Interviewer: The target is a polysaccharide pyruvyl transferase domain-containing protein from a Synergistaceae bacterium.

Target sequence: MAISLARDALSICKARVVRDRGSMEYLEKWGLKGEIAPDPVLAMAPGFQGMGDGDLLLVNIRPWHGGLPDTTALAAVSVQERCGLEMIAVALSDEDESIMSDLRSRGVFSPSSIVRIGGIEEARSLWSRAKAAVGMRFHFCLISALAGIPCLAVPYDPKVRFFAEDWGLPVWEGKLPSSFPGIGLNRSRIEEASERLQEVFSRVLESLLAGE

Starting minibinder: NDDKMSKFADEIFNHLKNQFPSVTSEKKKDKIKIEAKNDKYKITLELTRKDGIVVIKLKVKNKDIKIVLDFIYYILGFAFFIFFDYDIVLIIIR

Modelled complex:
Amino acid sequence: MAISLARDALSICKARVVRDRGSMEYLEKWGLKGEIAPDPVLAMAPGFQGMGDGDLLLVNIRPWHGGLPDTTALAAVSVQERCGLEMIAVALSDEDESIMSDLRSRGVFSPSSIVRIGGIEEARSLWSRAKAAVGMRFHFCLISALAGIPCLAVPYDPKVRFFAEDWGLPVWEGKLPSSFPGIGLNRSRIEEASERLQEVFSRVLESLLAGE
Amino acid sequence: NDDKMSKFADEIFNHLKNQFPSVTSEKKKDKIKIEAKNDKYKITLELTRKDGIVVIKLKVKNKDIKIVLDFIYYILGFAFFIFFDYDIVLIIIR
């Protein structure tokens, strides 16, 4: 029923934009035409310019099996020791907050605080103070990349690994790369993708408003 | 534990309430509708969630493309923080 409702709703649209090939395959299954655009979080890119001058290590950990949360916390400690940074734990959900509180209480890592991000301005404020990042969640890694912050990705899901590989983020492979934190992502690549996203939405909106 | 769709809708409602004199919200189990209007503009947002998919349906009666773009960018940025584990579909009407 939900799939049938989504298909019916999409069928009446004049334009369709999806973020990746997987979403495009849904449209193709339904006989619908669409357009691929960069990840919509890139709409936030202009607000994250000029970052990387800070002194914080941002860390995101989510619940997962196989000891990966503990491993991620230890990787963050290794980065902190290498760089001498103040560590802030960044939660994107209640689950993140709970696991990172547990890891801190067990002494696995010692962030100065655990912060729940509830909005864009909170993210801008925090990332403006960041020097490096270590994280599990896709959008944490993406925001760090937008900000030009070197981010060590700890993939729990293939999409995080694919993103890291596609954008050239270092990936945790069991040890801290000797070159990390290194230099953040090329800013021009981020700006290029953000401009392409804006061009797609502007074109779609102009078409919708001008014609029928 | 938390109701991500309700939290998302509350944030959008508060954002629109700061900009429009008339903002209404209708919440059902898996569907939320928000409507904001003034003398010149009307924005209707409809949220539906099921099976790991969030559909954001936006209907806009507004001639100022920049205002609509700014609102779309606000929605998308916040949606991806809240619904990081979901597939998101944005539908723009009229």
């Amino acid at each position: 029923m939900a799939i049938s409702l989504a298909r019916d709703a999409l069928s009446i649209c004049k334009a369709r934009v999806v973020r990746d090939r997987g979403s495009m395959e849904y449209l193709e299954k339904w006989g619908l035409k669409g357009e691929i655009a960069p990840d919509p979080v890139l709409a936030m890119a202009p607000g994250f310019q000029g970052m990387g001058d800070g002194d914080l290590l941002l860390v995101n950990i989510r619940p997962w099996h196989g000891g990966l949360p503990d491993t991620t916390a230890l990787a963050a400690v290794s980065v902190q020791e290498r760089c001498g940074l103040e560590m802030i734990a960044v939660a994107l959900s209640d689950e993140d907050e709970s696991i990172m509180s547990d890891l801190r209480s067990r002494g696995v890592f010692s962030p100065s605080s655990i912060v729940r991000i509830g909005g864009i301005e909170e993210a801008r404020s925090l990332w403006s103070r960041a020097k490096a990042a270590v994280g599990m969640r896709f959008h944490f890694c993406l925001i760090s990349a937008l900000a030009g912050i070197p981010c060590l990705a700890v993939p729990y899901d293939p999409k995080v690994r694919f993103f890291a590989e596609d954008w050239g983020l270092p990936v945790w492979e069991g040890k801290l790369p000797s070159s990390f934190p290194g230099i953040g992502l090329n800013r021009s690549r981020i700006e290029e993708a953000s401009e392409r996203l804006q061009e797609v939405f502007s074109r779609v909106l102009e078409s919708l408003l001008a014609g029928e | 534990n938390d109701d991500k769709m309700s939290k998302f809708a509350d944030e959008i409602f508060n954002h629109l309430k700061n900009q429009f004199p008339s903002v209404t919200s209708e919440k059902k189990k898996d569907k939320i509708k928000i409507e904001a209007k003034n003398d010149k503009y009307k924005i209707t947002l409809e949220l539906t969630r099921k099976d790991g998919i969030v559909v954001i349906k936006l209907k806009v009666k507004n001639k100022d493309i920049k205002i609509v773009l700014d609102f779309i960018y606000y929605i998308l940025g916040f949606a991806f923080f809240i619904f990081f584990d979901y597939d998101i579909v944005l539908i723009i009407i009229r």

Designer: Structures and binding outcomes alike are computer predictions here, not measurements.

Interviewer: Does the variant with P21D, L69K and F81L hold on to the target more tightly?

Designer: Seemingly not; its predicted grip loosens. The binder's P21 lies in a loop, and L69 and F81 in its second helix. Neither this variant nor the start finds a reliable pose, so no contacts explain the drop. The start remains the baseline.

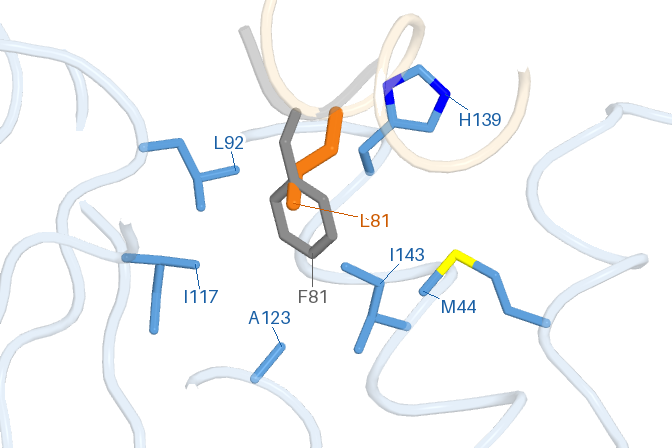
F81L near target M44, I117, H139 and I143, with the old side chain gray, the new one orange and target residues blue. Each close-up shows one of several predicted models, with close polar atoms joined by dashes; some don't hold up in repeat predictions, and the text doesn't count them.

Interviewer: Suppose D2N and Y73H were introduced. What would happen to binding?

Designer: It would probably weaken. D2N removes a charge from the first helix, and Y73H puts a smaller, more polar ring on the second. The placement is still too uncertain to interpret, and both are dropped.

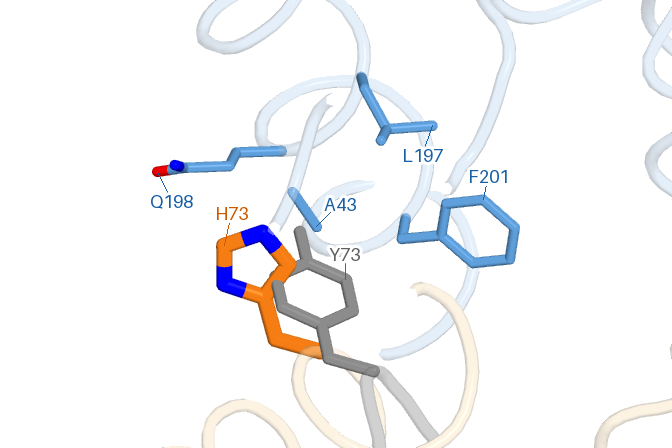
Y73H near target A43, L197, Q198 and F201.

Interviewer: Do V68F, I72A and Y73A disrupt association with the target?

Designer: Yes, predicted association suffers. The second helix gains one large ring and has two side chains cut to methyl groups. Again there is no trustworthy pose to say why, and the baseline stands.

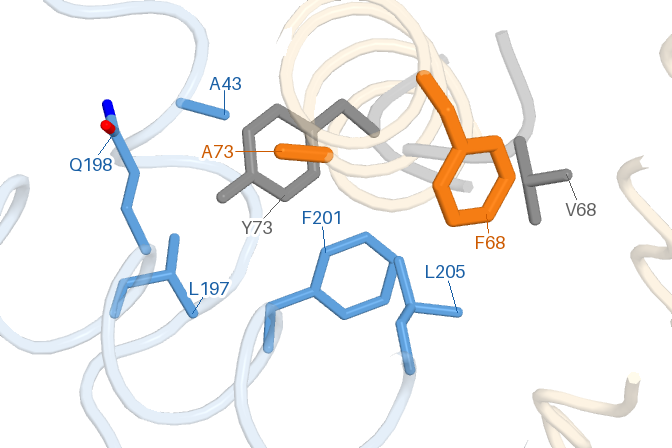
Y73A and V68F near target A43, L197, F201 and L205.

Interviewer: How would F84H, D87H and L90T change the interaction?

Designer: They are predicted to strengthen it greatly, and a defined pose emerges. The binder's H84, in the loop after the second helix, lies against target H139 and hydrogen-bonds through its backbone to target R19. On the fifth strand, H87 rests on the target's G22 and Y26 and hydrogen-bonds to its S23, while T90 pairs backbones with target V17.

Threonine favors strands, so it may help the binder lie along the target's own strand, though the credit is shared. All three enter the baseline.

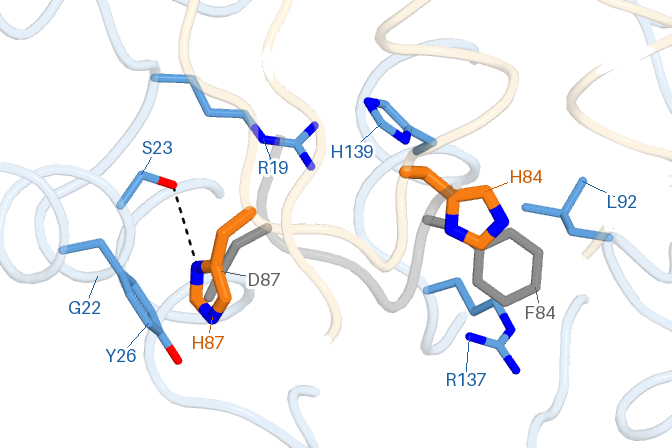
F84H and D87H with target R19, G22, S23, Y26 and H139.

Interviewer: Suppose someone swapped in F80Y and Y86H. Would that be an upgrade?

Designer: No, the prediction is more of a wash. On the second helix, Y80 covers target R19, D39 and P40 just as F80 does. In the loop, H86 keeps the hydrogen bond to target R19, a backbone bond that needs no particular side chain. Binder D85 loses its salt bridge to target R137 at no evident net cost. The baseline is unchanged.

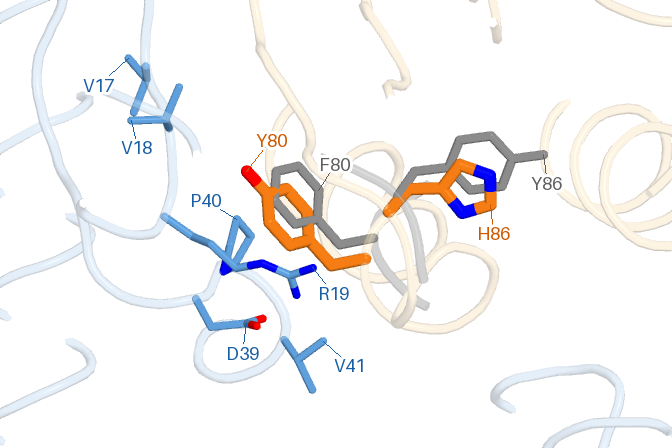
F80Y and Y86H with target V18, R19, D39 and P40.

Interviewer: Does the Y73L and G77A variant grip more tightly?

Designer: Seemingly yes, by the prediction. Both sit on the second helix. L73 keeps tyrosine's contacts with target A43, L197 and F201, giving up Q198 and a hydrogen bond to L197's backbone. G77 only grazes the target's P40, V41 and M44, whereas A77 settles against M44.

Leucine may be enough for this greasy patch, and alanine both adds a methyl and generally steadies a helix. The pair carries forward.

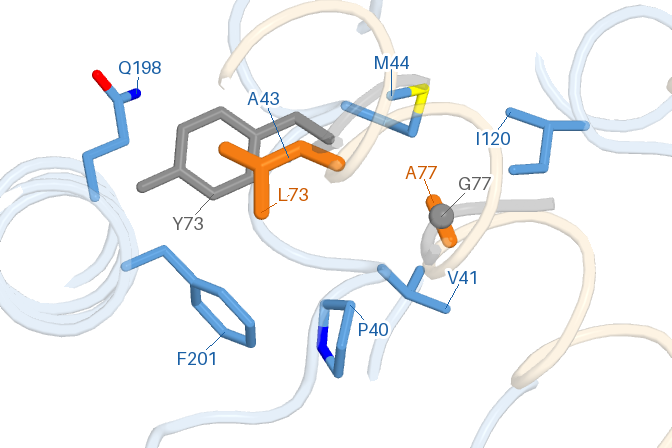
Y73L and G77A with target P40, A43, M44 and F201.

Interviewer: What would happen to binding with L76Y and D85R?

Designer: It would probably weaken sharply, and the pose becomes unreliable. The binder's L76 sits on the second helix against target P40 and F201, where tyrosine may be too bulky. Its loop residue D85 has a salt bridge to target R137 in this baseline. Arginine there would face a like charge, although it might suit nearby target E95. Either mutation could be responsible, and neither is kept.

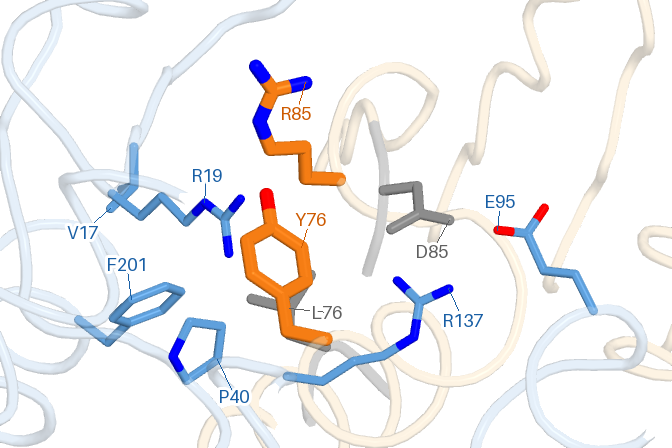
L76Y and D85R with target P40, E95, R137 and F201.

Interviewer: Do H84F and T90L, which restore two starting residues, disrupt association?

Designer: Yes, severely, in the prediction. F84 keeps histidine's contacts with target R137 and H139 and adds L92 and S93, but the backbone bond to R19 goes, as does the one from binder Y86. L90 loses threonine's pairing with target V17 and finds no lasting contact.

New packing appears elsewhere without making up the loss, which suggests that these backbone bonds matter more than extra hydrophobic contact. H84 and T90 stay.

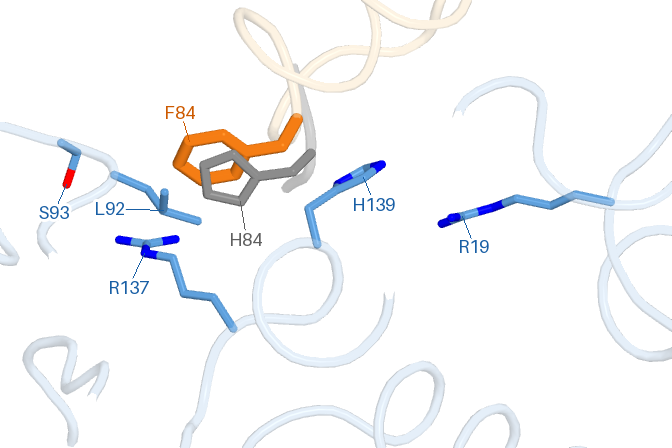
H84F with target R19, L92, S93, R137 and H139.

Interviewer: How would F80L, I88R and R94I change the interaction?

Designer: They are expected to weaken it greatly, leaving no dependable pose. F80L removes the ring lying on target R19 and P40. I88R brings a positive charge to a strand position that brushes target R19. R94I replaces the binder's terminal residue, which pairs backbones with target C13, reaches L208 and E212, and hydrogen-bonds to G211's backbone. Each is a plausible cause, and all are discarded.

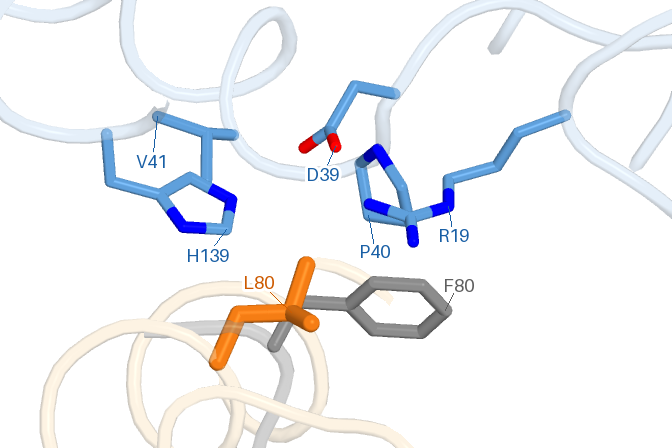
F80L with target R19, D39, P40, V41 and H139.

Interviewer: Would swapping in L69A and R94A be an upgrade?

Designer: No, a large predicted downgrade. L69 leans on target F201 and L205, while A69 only skims S202 and L205. A94 touches target L208 and L209 but loses arginine's bonds to C13 and G211. Alanine is probably too short at one or both sites, so the baseline holds.

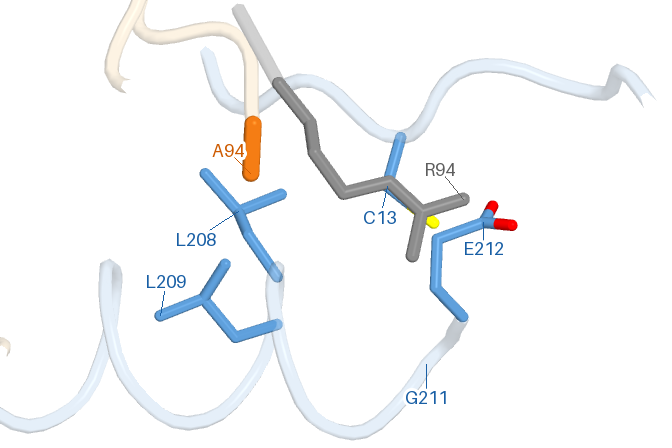
R94A with target C13, L208, L209, G211 and E212.

Interviewer: Does the variant with A77N and I82F hold on more tightly?

Designer: Seemingly not; its predicted grip loosens a great deal. N77 keeps alanine's contact with target M44 and adds I120, but puts a polar amide between hydrophobic side chains, which may be costly. Further along the helix, F82 hardly reaches target G118, just like I82. Binder K7 also slips off target G118, and binder R94 off target G211. Neither mutation is kept.

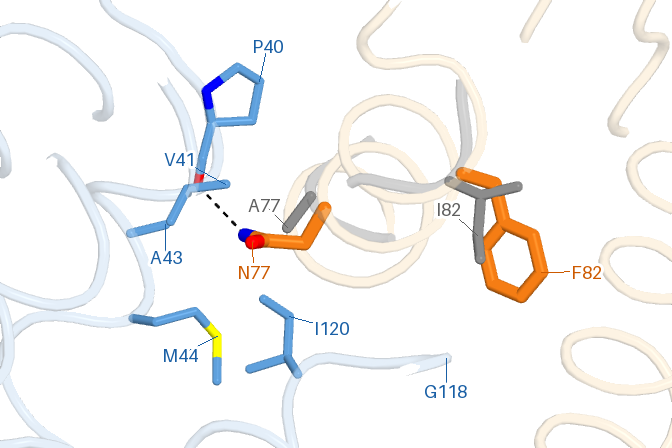
A77N and I82F with target M44, G118 and I120.

Interviewer: Suppose L69K and I93Q were introduced. What would binding do?

Designer: It would likely improve. K69 preserves leucine's packing on target F201 and L205 and adds hydrogen bonds to Q198 and S202. Lysine's carbon chain can cover a hydrophobic patch while its amine reaches the polar rim. On the fifth strand, Q93 rests against target K14, which isoleucine only brushes.

L69K also appears in the first variant, but with different partners and no settled pose, so that loss says little about it. This pair joins the baseline.

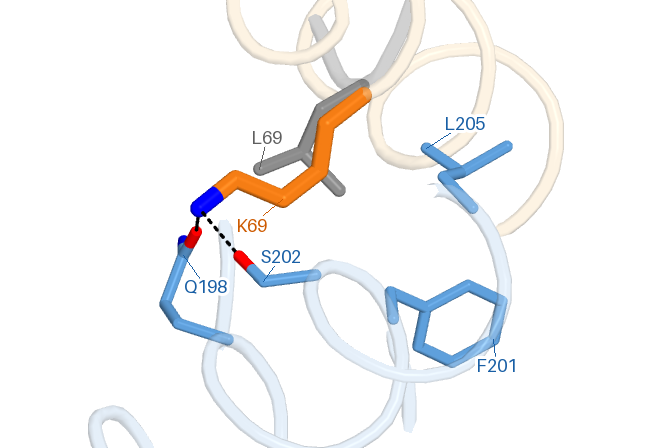
L69K with target Q198, F201, S202 and L205.

Interviewer: Do L73V, L76F and F81Y, all on the second helix, disrupt association?

Designer: Yes, it is predicted to weaken. The shorter V73 keeps target F201 but loses A43 and L197. F76 touches target P40 and F201, as leucine does. Y81 stays on target I120 and I143 but shifts from I117, G118 and G119 toward V41, H139 and L142, with a backbone hydrogen bond to H139. Thinner packing at 73 or the shifted ring could explain the loss. The baseline stays.

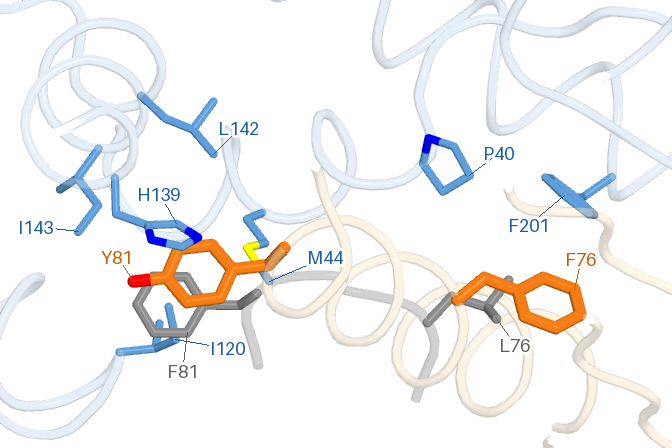
F81Y and L76F with target P40, I120, H139, I143 and F201.

Interviewer: How would K7E, L76M and V89L change the interaction?

Designer: They would weaken it greatly, by the prediction. On the first helix, K7 lies against target G118, which E7 scarcely touches. M76 retains leucine's partners. On the fifth strand, V89 contacts target V18 and L27, while L89 trades V18 for W30. Valine's branching close to the backbone may suit this strand better, but the contacts single out no cause. None carries forward.

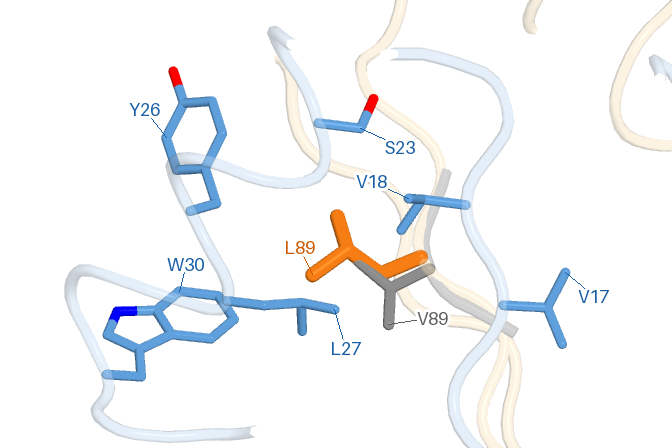
V89L with target V18, Y26, L27 and W30.

Interviewer: Would K69F and I92F be an upgrade?

Designer: No, a steep predicted downgrade. F69 covers much the same surface as lysine but cannot make its hydrogen bonds to target Q198 and S202. On the strand, F92 keeps isoleucine's backbone pairing with target A15 and its packing on F201, V204 and L208, adding V17 and L205.

Meanwhile, the binder's V68 and I72 both lose target L205, and I72 also loses F201. The rings may be crowding out their neighbors, so K69 and I92 remain.

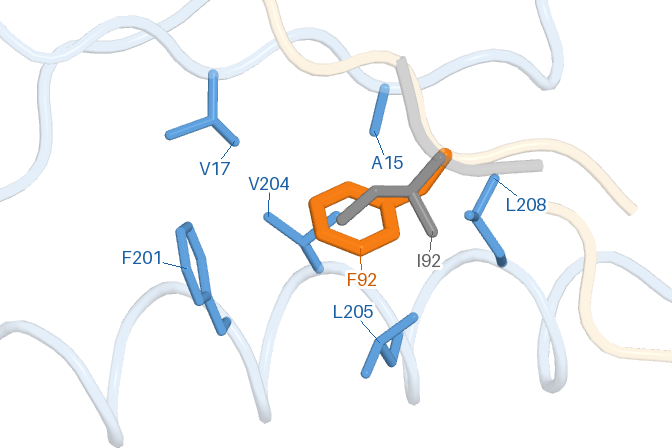
I92F with target A15, V17, F201, V204, L205 and L208.

Interviewer: Does the F78Y and F80H variant hold the target more tightly?

Designer: Seemingly yes; its predicted grip tightens. F78 contacts target G119, whereas Y78 lies on M44 and I120 and hydrogen-bonds to E121, a natural partner for its hydroxyl. H80 stays on target R19 and P40 and adds a backbone bond to R19. Binder I88 gains a backbone bond to target S23 as binder H87 loses its own bond there. Keeping the rings while adding polar contacts may be what helps, and both mutations are kept.

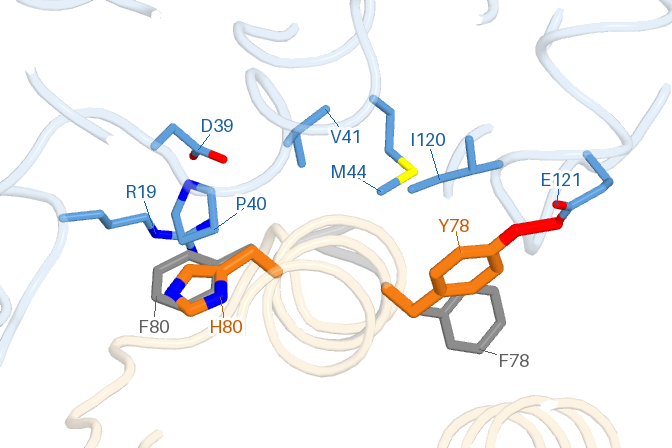
F80H and F78Y with target R19, P40, M44, I120 and E121.

Interviewer: Which design comes out best overall?

Designer: This one, carrying L69K, Y73L, G77A, F78Y, F80H, F84H, D87H, L90T and I93Q. Its predicted binding is far better than the start's, and its modelled interface is confident.

Final sequence: NDDKMSKFADEIFNHLKNQFPSVTSEKKKDKIKIEAKNDKYKITLELTRKDGIVVIKLKVKNKDIKIVKDFILYILAYAHFIFHDYHIVTIIQR

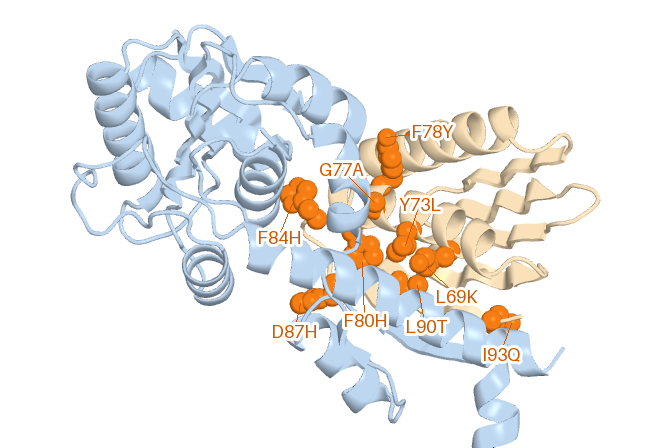
The whole final complex, with the target pale blue, the binder pale orange and side chains that differ from the start as orange spheres.

Interviewer: What does this target want from a binder?

Designer: Mutations come in groups, so single-position preferences are inferences. The predictions favor a strand that pairs with the target's A15 and V17, here through binder I92 and T90. Beside them, V89 and H87 cover target L27 and Y26, and R94 reaches target G211. Backbone bonds from binder H80, H84 and Y86 gather around target R19.

Along the helix, they favor medium aliphatic side chains at binder 72, 73 and 76 against target F201, a small alanine at 77 against target M44, and phenylalanine at 81 against target I120 and I143. The edges suit residues that both pack and hydrogen-bond: lysine at 69 for target Q198 and S202, and tyrosine at 78 for target E121.

They disfavor variants that add bulk at binder 76, 89 or 92, shorten 69 and 94 to alanine, put arginine at 85 or 88, or give up the backbone bonds at 84 and 90 for more hydrophobic side chains.